Client: What is the starting design, and how does it sit on its target?

Target, the ribosomal protein bS18 alanine N-acetyltransferase from Bacilli: MEIKSAECSKYSLTELSDLLFELLEATYVQSPWSEKYLMTDLEATTSHYLLAFERGRLIGMLAFSRLMDELEITNLAVHPEFQGQGIATKLLTELSAFPGQLFLEVRASNHAARHCYEKFGFKIYHTRKNYYDKPLEDALLMRKEQF

Starting minibinder: DREARDRLFAEIIDKYVHEVNLAYIRLDENPDATDADYQQLDNAFDAVNRAVRAFREMRNGGASLEELLRRFRAARDSDAGEVLRRFRRGLAAR

Folding the sequences together gives this model.
Amino acid sequence: MEIKSAECSKYSLTELSDLLFELLEATYVQSPWSEKYLMTDLEATTSHYLLAFERGRLIGMLAFSRLMDELEITNLAVHPEFQGQGIATKLLTELSAFPGQLFLEVRASNHAARHCYEKFGFKIYHTRKNYYDKPLEDALLMRKEQF
Amino acid sequence: DREARDRLFAEIIDKYVHEVNLAYIRLDENPDATDADYQQLDNAFDAVNRAVRAFREMRNGGASLEELLRRFRAARDSDAGEVLRRFRRGLAAR
């Protein structure tokens, strides 16, 4: 397994958006992001993607936005066939050197992701009622200080 | 130091413009989107435009990096910032 930033990958933006969309379709009931969303976000200077490859296949991703000393995780997905192998933890570990605050939001019912984030050192600091839809659900807001 | 302030200002503007763009993409792709959803996003976009003007005035007035970052955090945590996050991260009206 190899982890690369989107900037260091051999794929075009169109190819990356297609690969990411298929990963998200496999990981979620319905992808939260369209191919158009992904292509637009991949072009932004403040958005960053870490990509996990296994034998040339995209099997995991971590999307984040950063500005100065703040970093917001916007998506973390691991292909179902590769879950339970520590890939999400390895992707998060790529952020261990970031000198600042990390933030994220997660569905309250997503116990696997919450456990992964807590193990990485995130702590819940707030709840937003009815933040997610399909289904309607609270979000847990989590943060980690890295100093 | 002047170059760092100019770069931070440009990054803040780019981030806002990008987030607004993503929010409209998400709303345009939502078959359940209502006129009220668009009005809410339009109102948040207007607030972003006012924040951009305020950032420009602060930069031109010699505001420090710390002052600019404090103002960015306030805008991010505002009602408009929350609206942008809701539409950007897949919050639907339903």

Consultant: The binder's first helix lies along the target's Tyr37, Thr40 and Asp41. Its third covers target Leu67 and Met68, and its fourth offers arginines to target Glu72 and Glu105. All structures and outcomes here come from computer prediction, with nothing measured at the bench.

Client: What does L8F/R89K/L91V/A92H do?

Consultant: It is predicted to be neutral. Binder Lys89 gives up arginine's salt bridges to target Glu72 and Glu105, while binder His92 gains hydrogen bonds to target Tyr117 and the Glu105 backbone. Gains may offset losses, and the starting design remains the parent sequence.

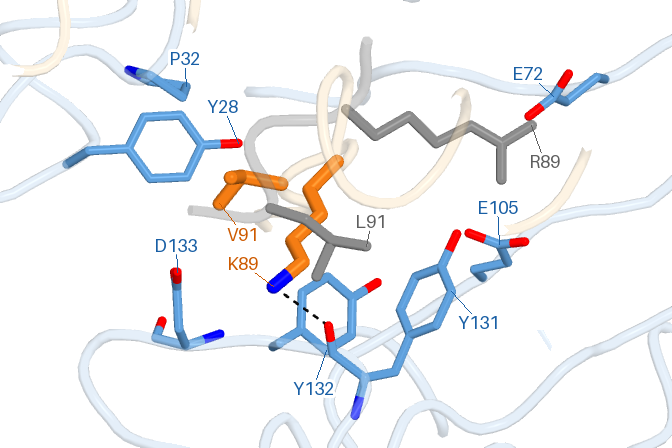
R89K/L91V near target Tyr28, Glu72, Glu105 and Tyr132, with old side chains gray, new ones orange and target residues blue. Throughout, dashed lines are the polar contacts of just the one model drawn; the text counts only contacts that most of the models share.

Client: And I25V/R89Y/A92Y?

Consultant: This variant is predicted to bind worse. Binder Tyr89, being uncharged, cannot keep those salt bridges and rests against target Pro32. The smaller valine at binder position 25 no longer reaches target Thr40. Either loss could matter.

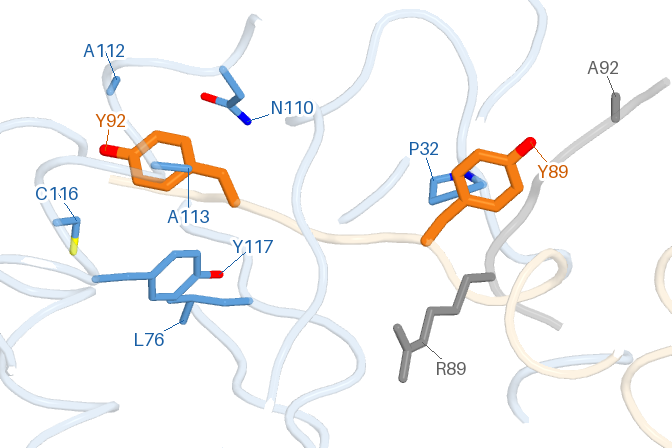
R89Y/A92Y near target Pro32, Leu76 and Tyr117, with the old binder overlaid on the new pose.

Client: How about R26Q/F72Y/L91H/R94H?

Consultant: That set is expected to help, and becomes the parent sequence. Binder Gln26 keeps the hydrogen bond to the target's Pro32 backbone, and binder Tyr72 still covers target Leu67. The new histidines only graze the target, but binder Arg89 gains a hydrogen bond to the target's Ile73 backbone. No single change clearly explains the gain.

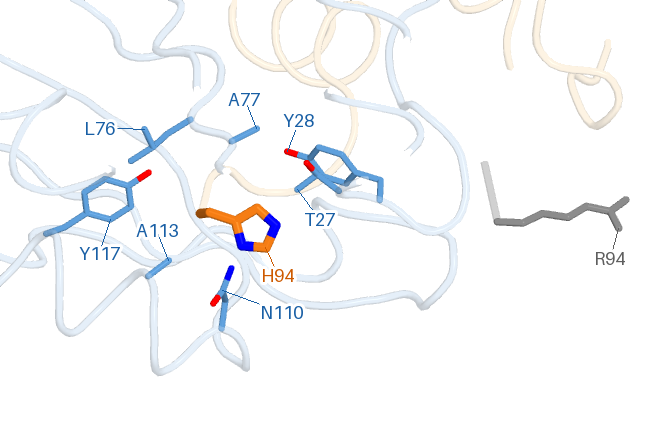
R94H near target Tyr28, Asn110 and Tyr117, with the old binder overlaid on the new pose.

Client: What happens with L22M/E29V/R88Y/A92K?

Consultant: Predicted binding is much worse. Binder Val29 cannot make glutamate's hydrogen bond to target Ser34, and binder Tyr88 forfeits a salt bridge to target Glu72. Binder Met22 touches the same residues as leucine, so the lost polar pairings are the more visible suspects.

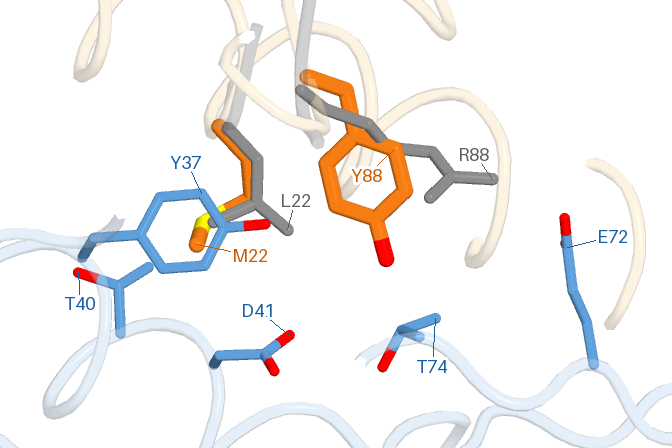
L22M/R88Y beside target Tyr37, Thr40, Asp41 and Glu72.

Client: And K15S/L22M/R76L/R89W?

Consultant: These changes are expected to hurt badly. Binder Ser15 falls short of target Ser65 and Leu67, which lysine reaches. Binder Leu76 drops the salt bridge to target Glu70, and Trp89 trades its position's salt bridges for packing on target Trp33 and Tyr131. Removing so much positive charge probably suits this acidic surface poorly.

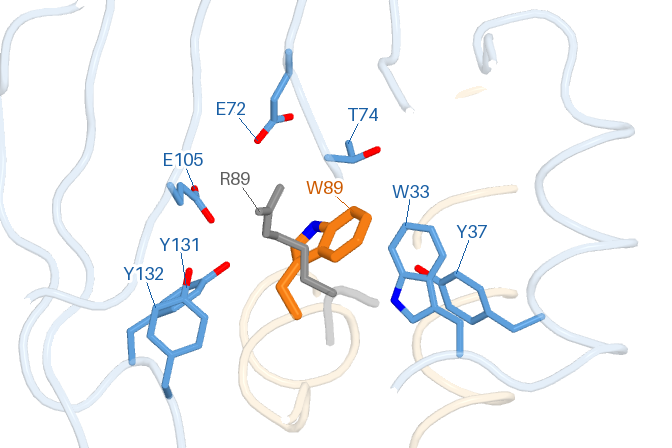
R89W among target Trp33, Glu72, Glu105 and Tyr131.

Client: Where does Y72K/R73K/G90Q land?

Consultant: It is predicted to be deleterious. Binder Lys72 picks up salt bridges to target Asp69 and Glu70, but binder position 73 loses them, so the pairing merely moves. Binder Lys15 also loses its hydrogen bond to target Ser65.

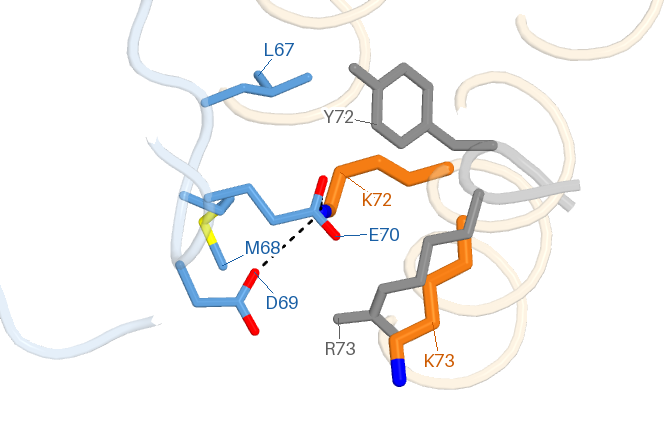
Y72K/R73K beside target Leu67, Asp69 and Glu70.

Client: What about K15N/E29D/R85Q/R88Q?

Consultant: The variant is predicted to bind worse. In the binder's fourth helix, Gln85 replaces a repulsion from target Arg128 with a hydrogen bond, but the glutamines surrender salt bridges to target Glu105 and Glu72. Binder Asp29 still bonds to target Ser34, whereas Asn15 loses target Ser65 and Leu67.

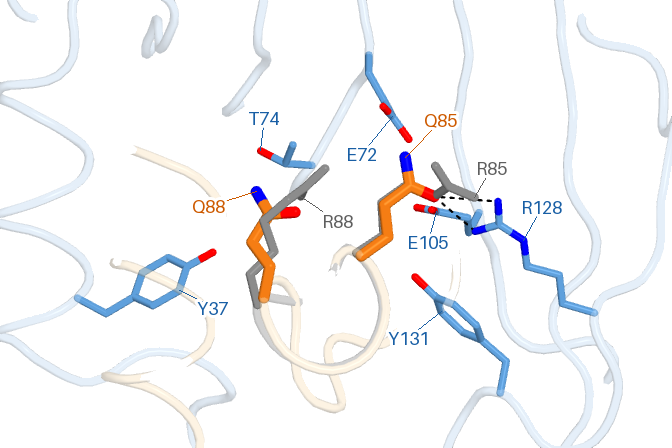
R85Q/R88Q near target Glu72, Glu105 and Arg128.

Client: And K15R/E82L/R89K/A92E?

Consultant: Together they are expected to hurt. Binder Arg15 keeps lysine's contacts and adds a salt bridge to target Glu72. However, binder Leu82 cannot pair with the charge of target Arg128, and Lys89 holds target Glu105 but not Glu72. Since R89K also appears in a neutral variant, the other changes may contribute.

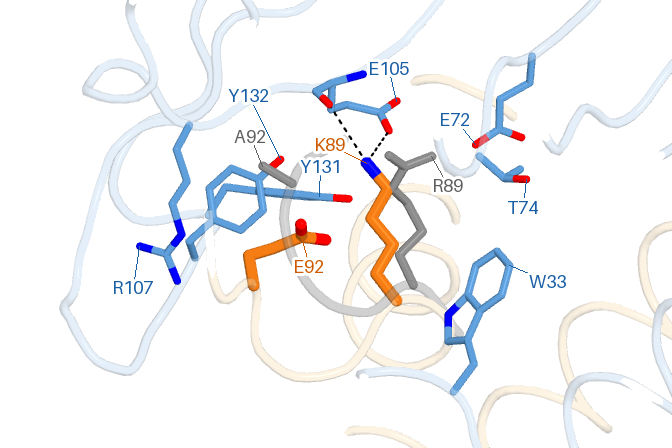
R89K/A92E near target Glu72, Glu105 and Arg107.

Client: How does K15Y/L22A/D77L/E82K fare?

Consultant: It is predicted to be strongly deleterious. Binder Ala22 keeps target Tyr37 but loses Thr40 and Asp41, probably leaving a gap. Binder Lys82 turns attraction to target Arg128 into repulsion, and Tyr15 lacks lysine's hydrogen bond to target Ser65.

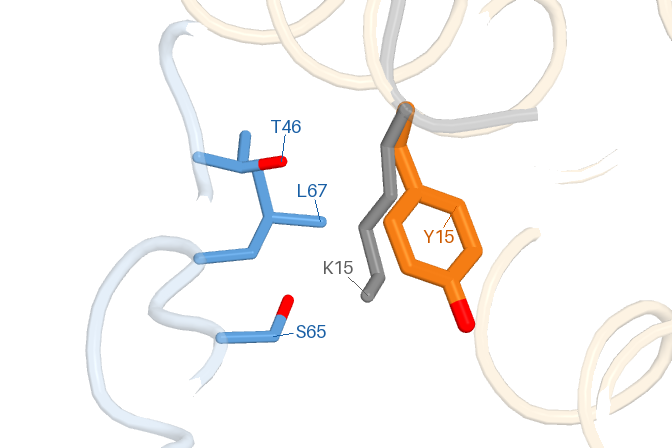
K15Y near target Thr46, Ser65 and Leu67.

Client: What of I25V/R86T/A93I?

Consultant: Much worse binding is predicted. Binder Val25 again loses target Thr40. In the tail, binder Ile93 settles against target Ala113, while the unchanged Arg89 parts from target Glu72. A displaced tail may add to the cost of the thinner packing.

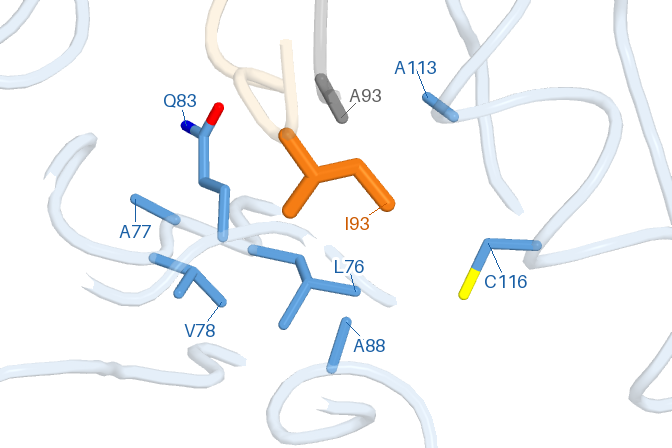
A93I near target Leu76, Ala113 and Cys116, with the old binder overlaid on the new pose.

Client: And L69F/Y72E/R89Q?

Consultant: This combination is expected to hurt. Binder Phe69 extends its packing from target Met68 to Asp69 and Glu70, but the binder's new Glu72 puts negative charge beside target Glu70. Binder Gln89 also loses the salt bridges to target Glu72 and Glu105. Charge mismatch plausibly outweighs the added packing.

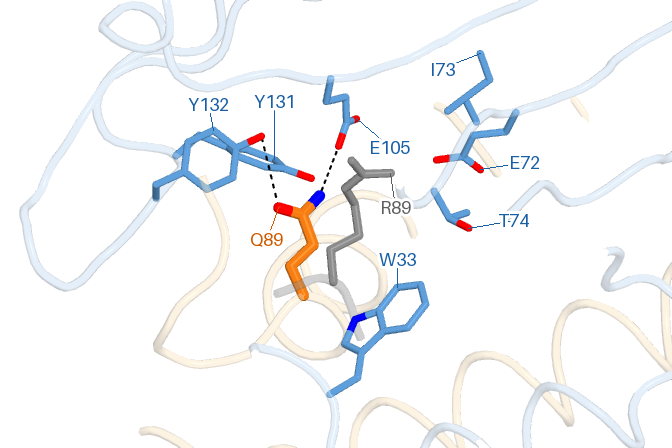
R89Q near target Glu72, Glu105 and Tyr132.

Client: What does F9L/H18N/A92L do?

Consultant: It is predicted to be beneficial, and becomes the parent sequence. Binder Asn18 keeps histidine's hydrogen bonds to target Asp41 and Ser47 with less bulk. Binder Leu92 lies against target Gln30 and Pro32, where alanine touches Tyr132. New hydrogen bonds link binder Asp14 to target Thr45, and the binder's Ala93 backbone to target Arg107. Position 9 makes no lasting contact either way. Both the first helix and the tail may seat better, but the credit cannot be divided.

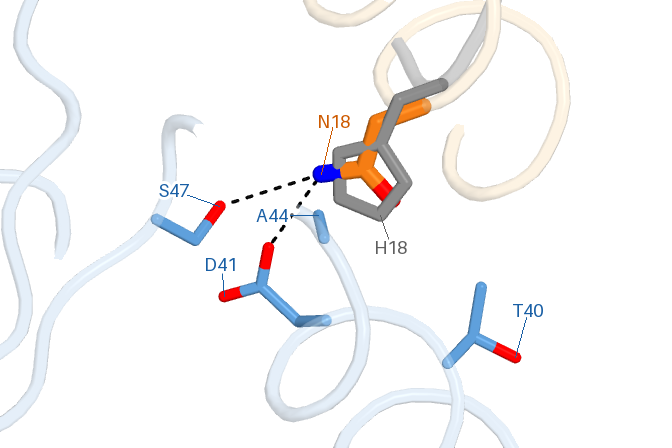
H18N among target Thr40, Asp41, Ala44 and Ser47.

Client: How about N18Q/L22W/Q26F/H91W?

Consultant: It is predicted to bind far worse, and the binder has no reliable placement, so its contacts cannot be read. Every change adds bulk, and crowding where the first helix meets target Tyr37 and Asp41 is one possible cause.

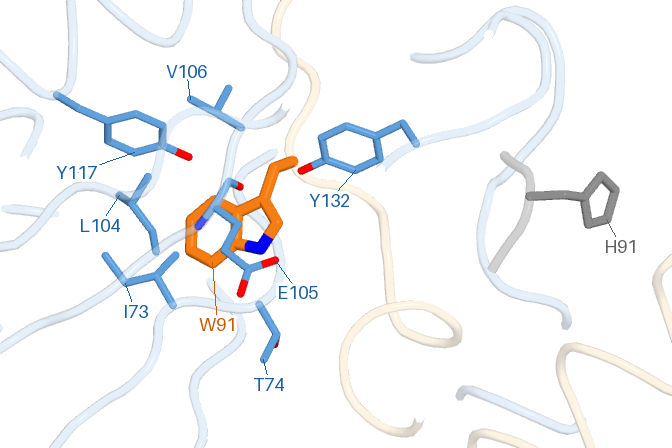
H91W near target Thr74, Glu105 and Tyr132, with the variant overlaid on the earlier design's pose.

Client: And I12V/E29R/R88N/A93R?

Consultant: These changes are predicted to be deleterious. Binder Val12 only brushes target Leu67, and Arg29 loses the hydrogen bond to target Ser34. Binder Asn88 bonds to target Tyr37 but gives up the Glu72 salt bridge, while Arg93 exchanges the bond to target Arg107 for one to the Thr74 backbone. The new bonds apparently fail to compensate.

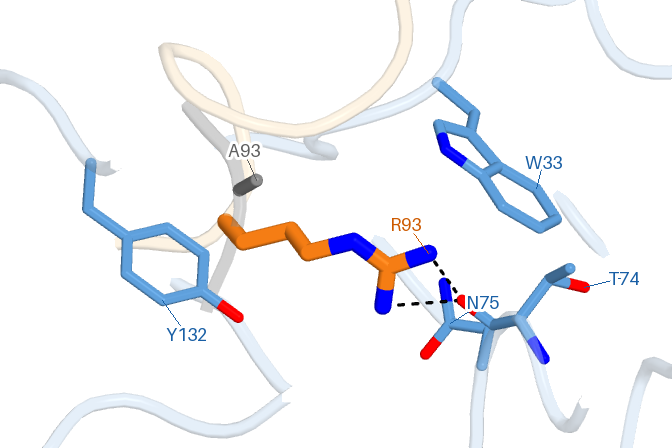
A93R near target Trp33, Thr74 and Tyr132.

Client: What about D14T/N18Q/Q26F/L92H?

Consultant: That is expected to hurt a great deal, and the binder shifts position. In its first helix, Thr14, Gln18 and Phe26 lose hydrogen bonds to target Thr45, Ser47 and the Pro32 backbone, respectively. Binder His92 makes new bonds, including to target Tyr117, which seemingly cannot offset those losses.

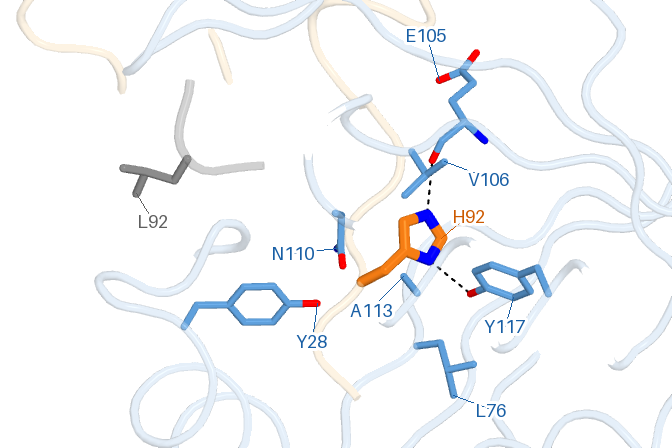
L92H near target Tyr28, Glu105 and Tyr117, with the old binder overlaid on the new pose.

Client: Which design comes out best overall?

Consultant: The one carrying R26Q/F72Y/L91H/R94H and F9L/H18N/A92L. It is predicted to bind far better than the start, with a confidently modelled interface.

Its sequence: DREARDRLLAEIIDKYVNEVNLAYIQLDENPDATDADYQQLDNAFDAVNRAVRAFREMRNGGASLEELLRRYRAARDSDAGEVLRRFRRGHLAH

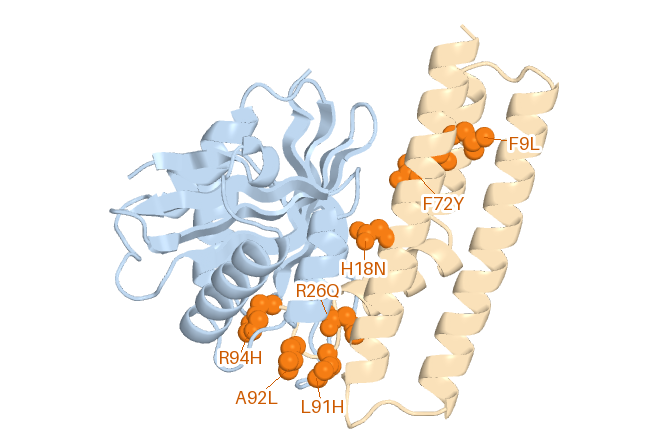
The whole final complex, with the target pale blue, the binder pale orange and side chains that differ from the start as orange spheres.

Client: So what does this target want from a binder?

Consultant: Changes come in groups, so each preference is an inference. Along the binder's first helix, the predictions favor Leu22 and Ile25 against target Tyr37 and Thr40, flanked by well-fitted hydrogen bonders: Asp14 to target Thr45, Lys15 to Ser65, Asn18 to Asp41 and Ser47, Gln26 to the Pro32 backbone, and Glu29 to Ser34.

They favor uncharged packing from binder Leu8, Ile12, Leu69 and Tyr72 over target Leu67 and Met68. Charges should complement the target: binder Arg73 and Arg76 for the Asp69 and Glu70 patch, Arg85, Arg88 and Arg89 for the Glu72 and Glu105 patch, and Glu82 for Arg128. In the tail, they favor binder Leu92 against target Pro32, with Ala93 kept small.

The predictions argue against resizing binder positions 22 and 25, pairing Gln18 with Phe26, neutralizing the arginines that face acidic residues, or placing like charges beside target Glu70 or Arg128. Extra tail contacts appear a poor trade for a disturbed first helix.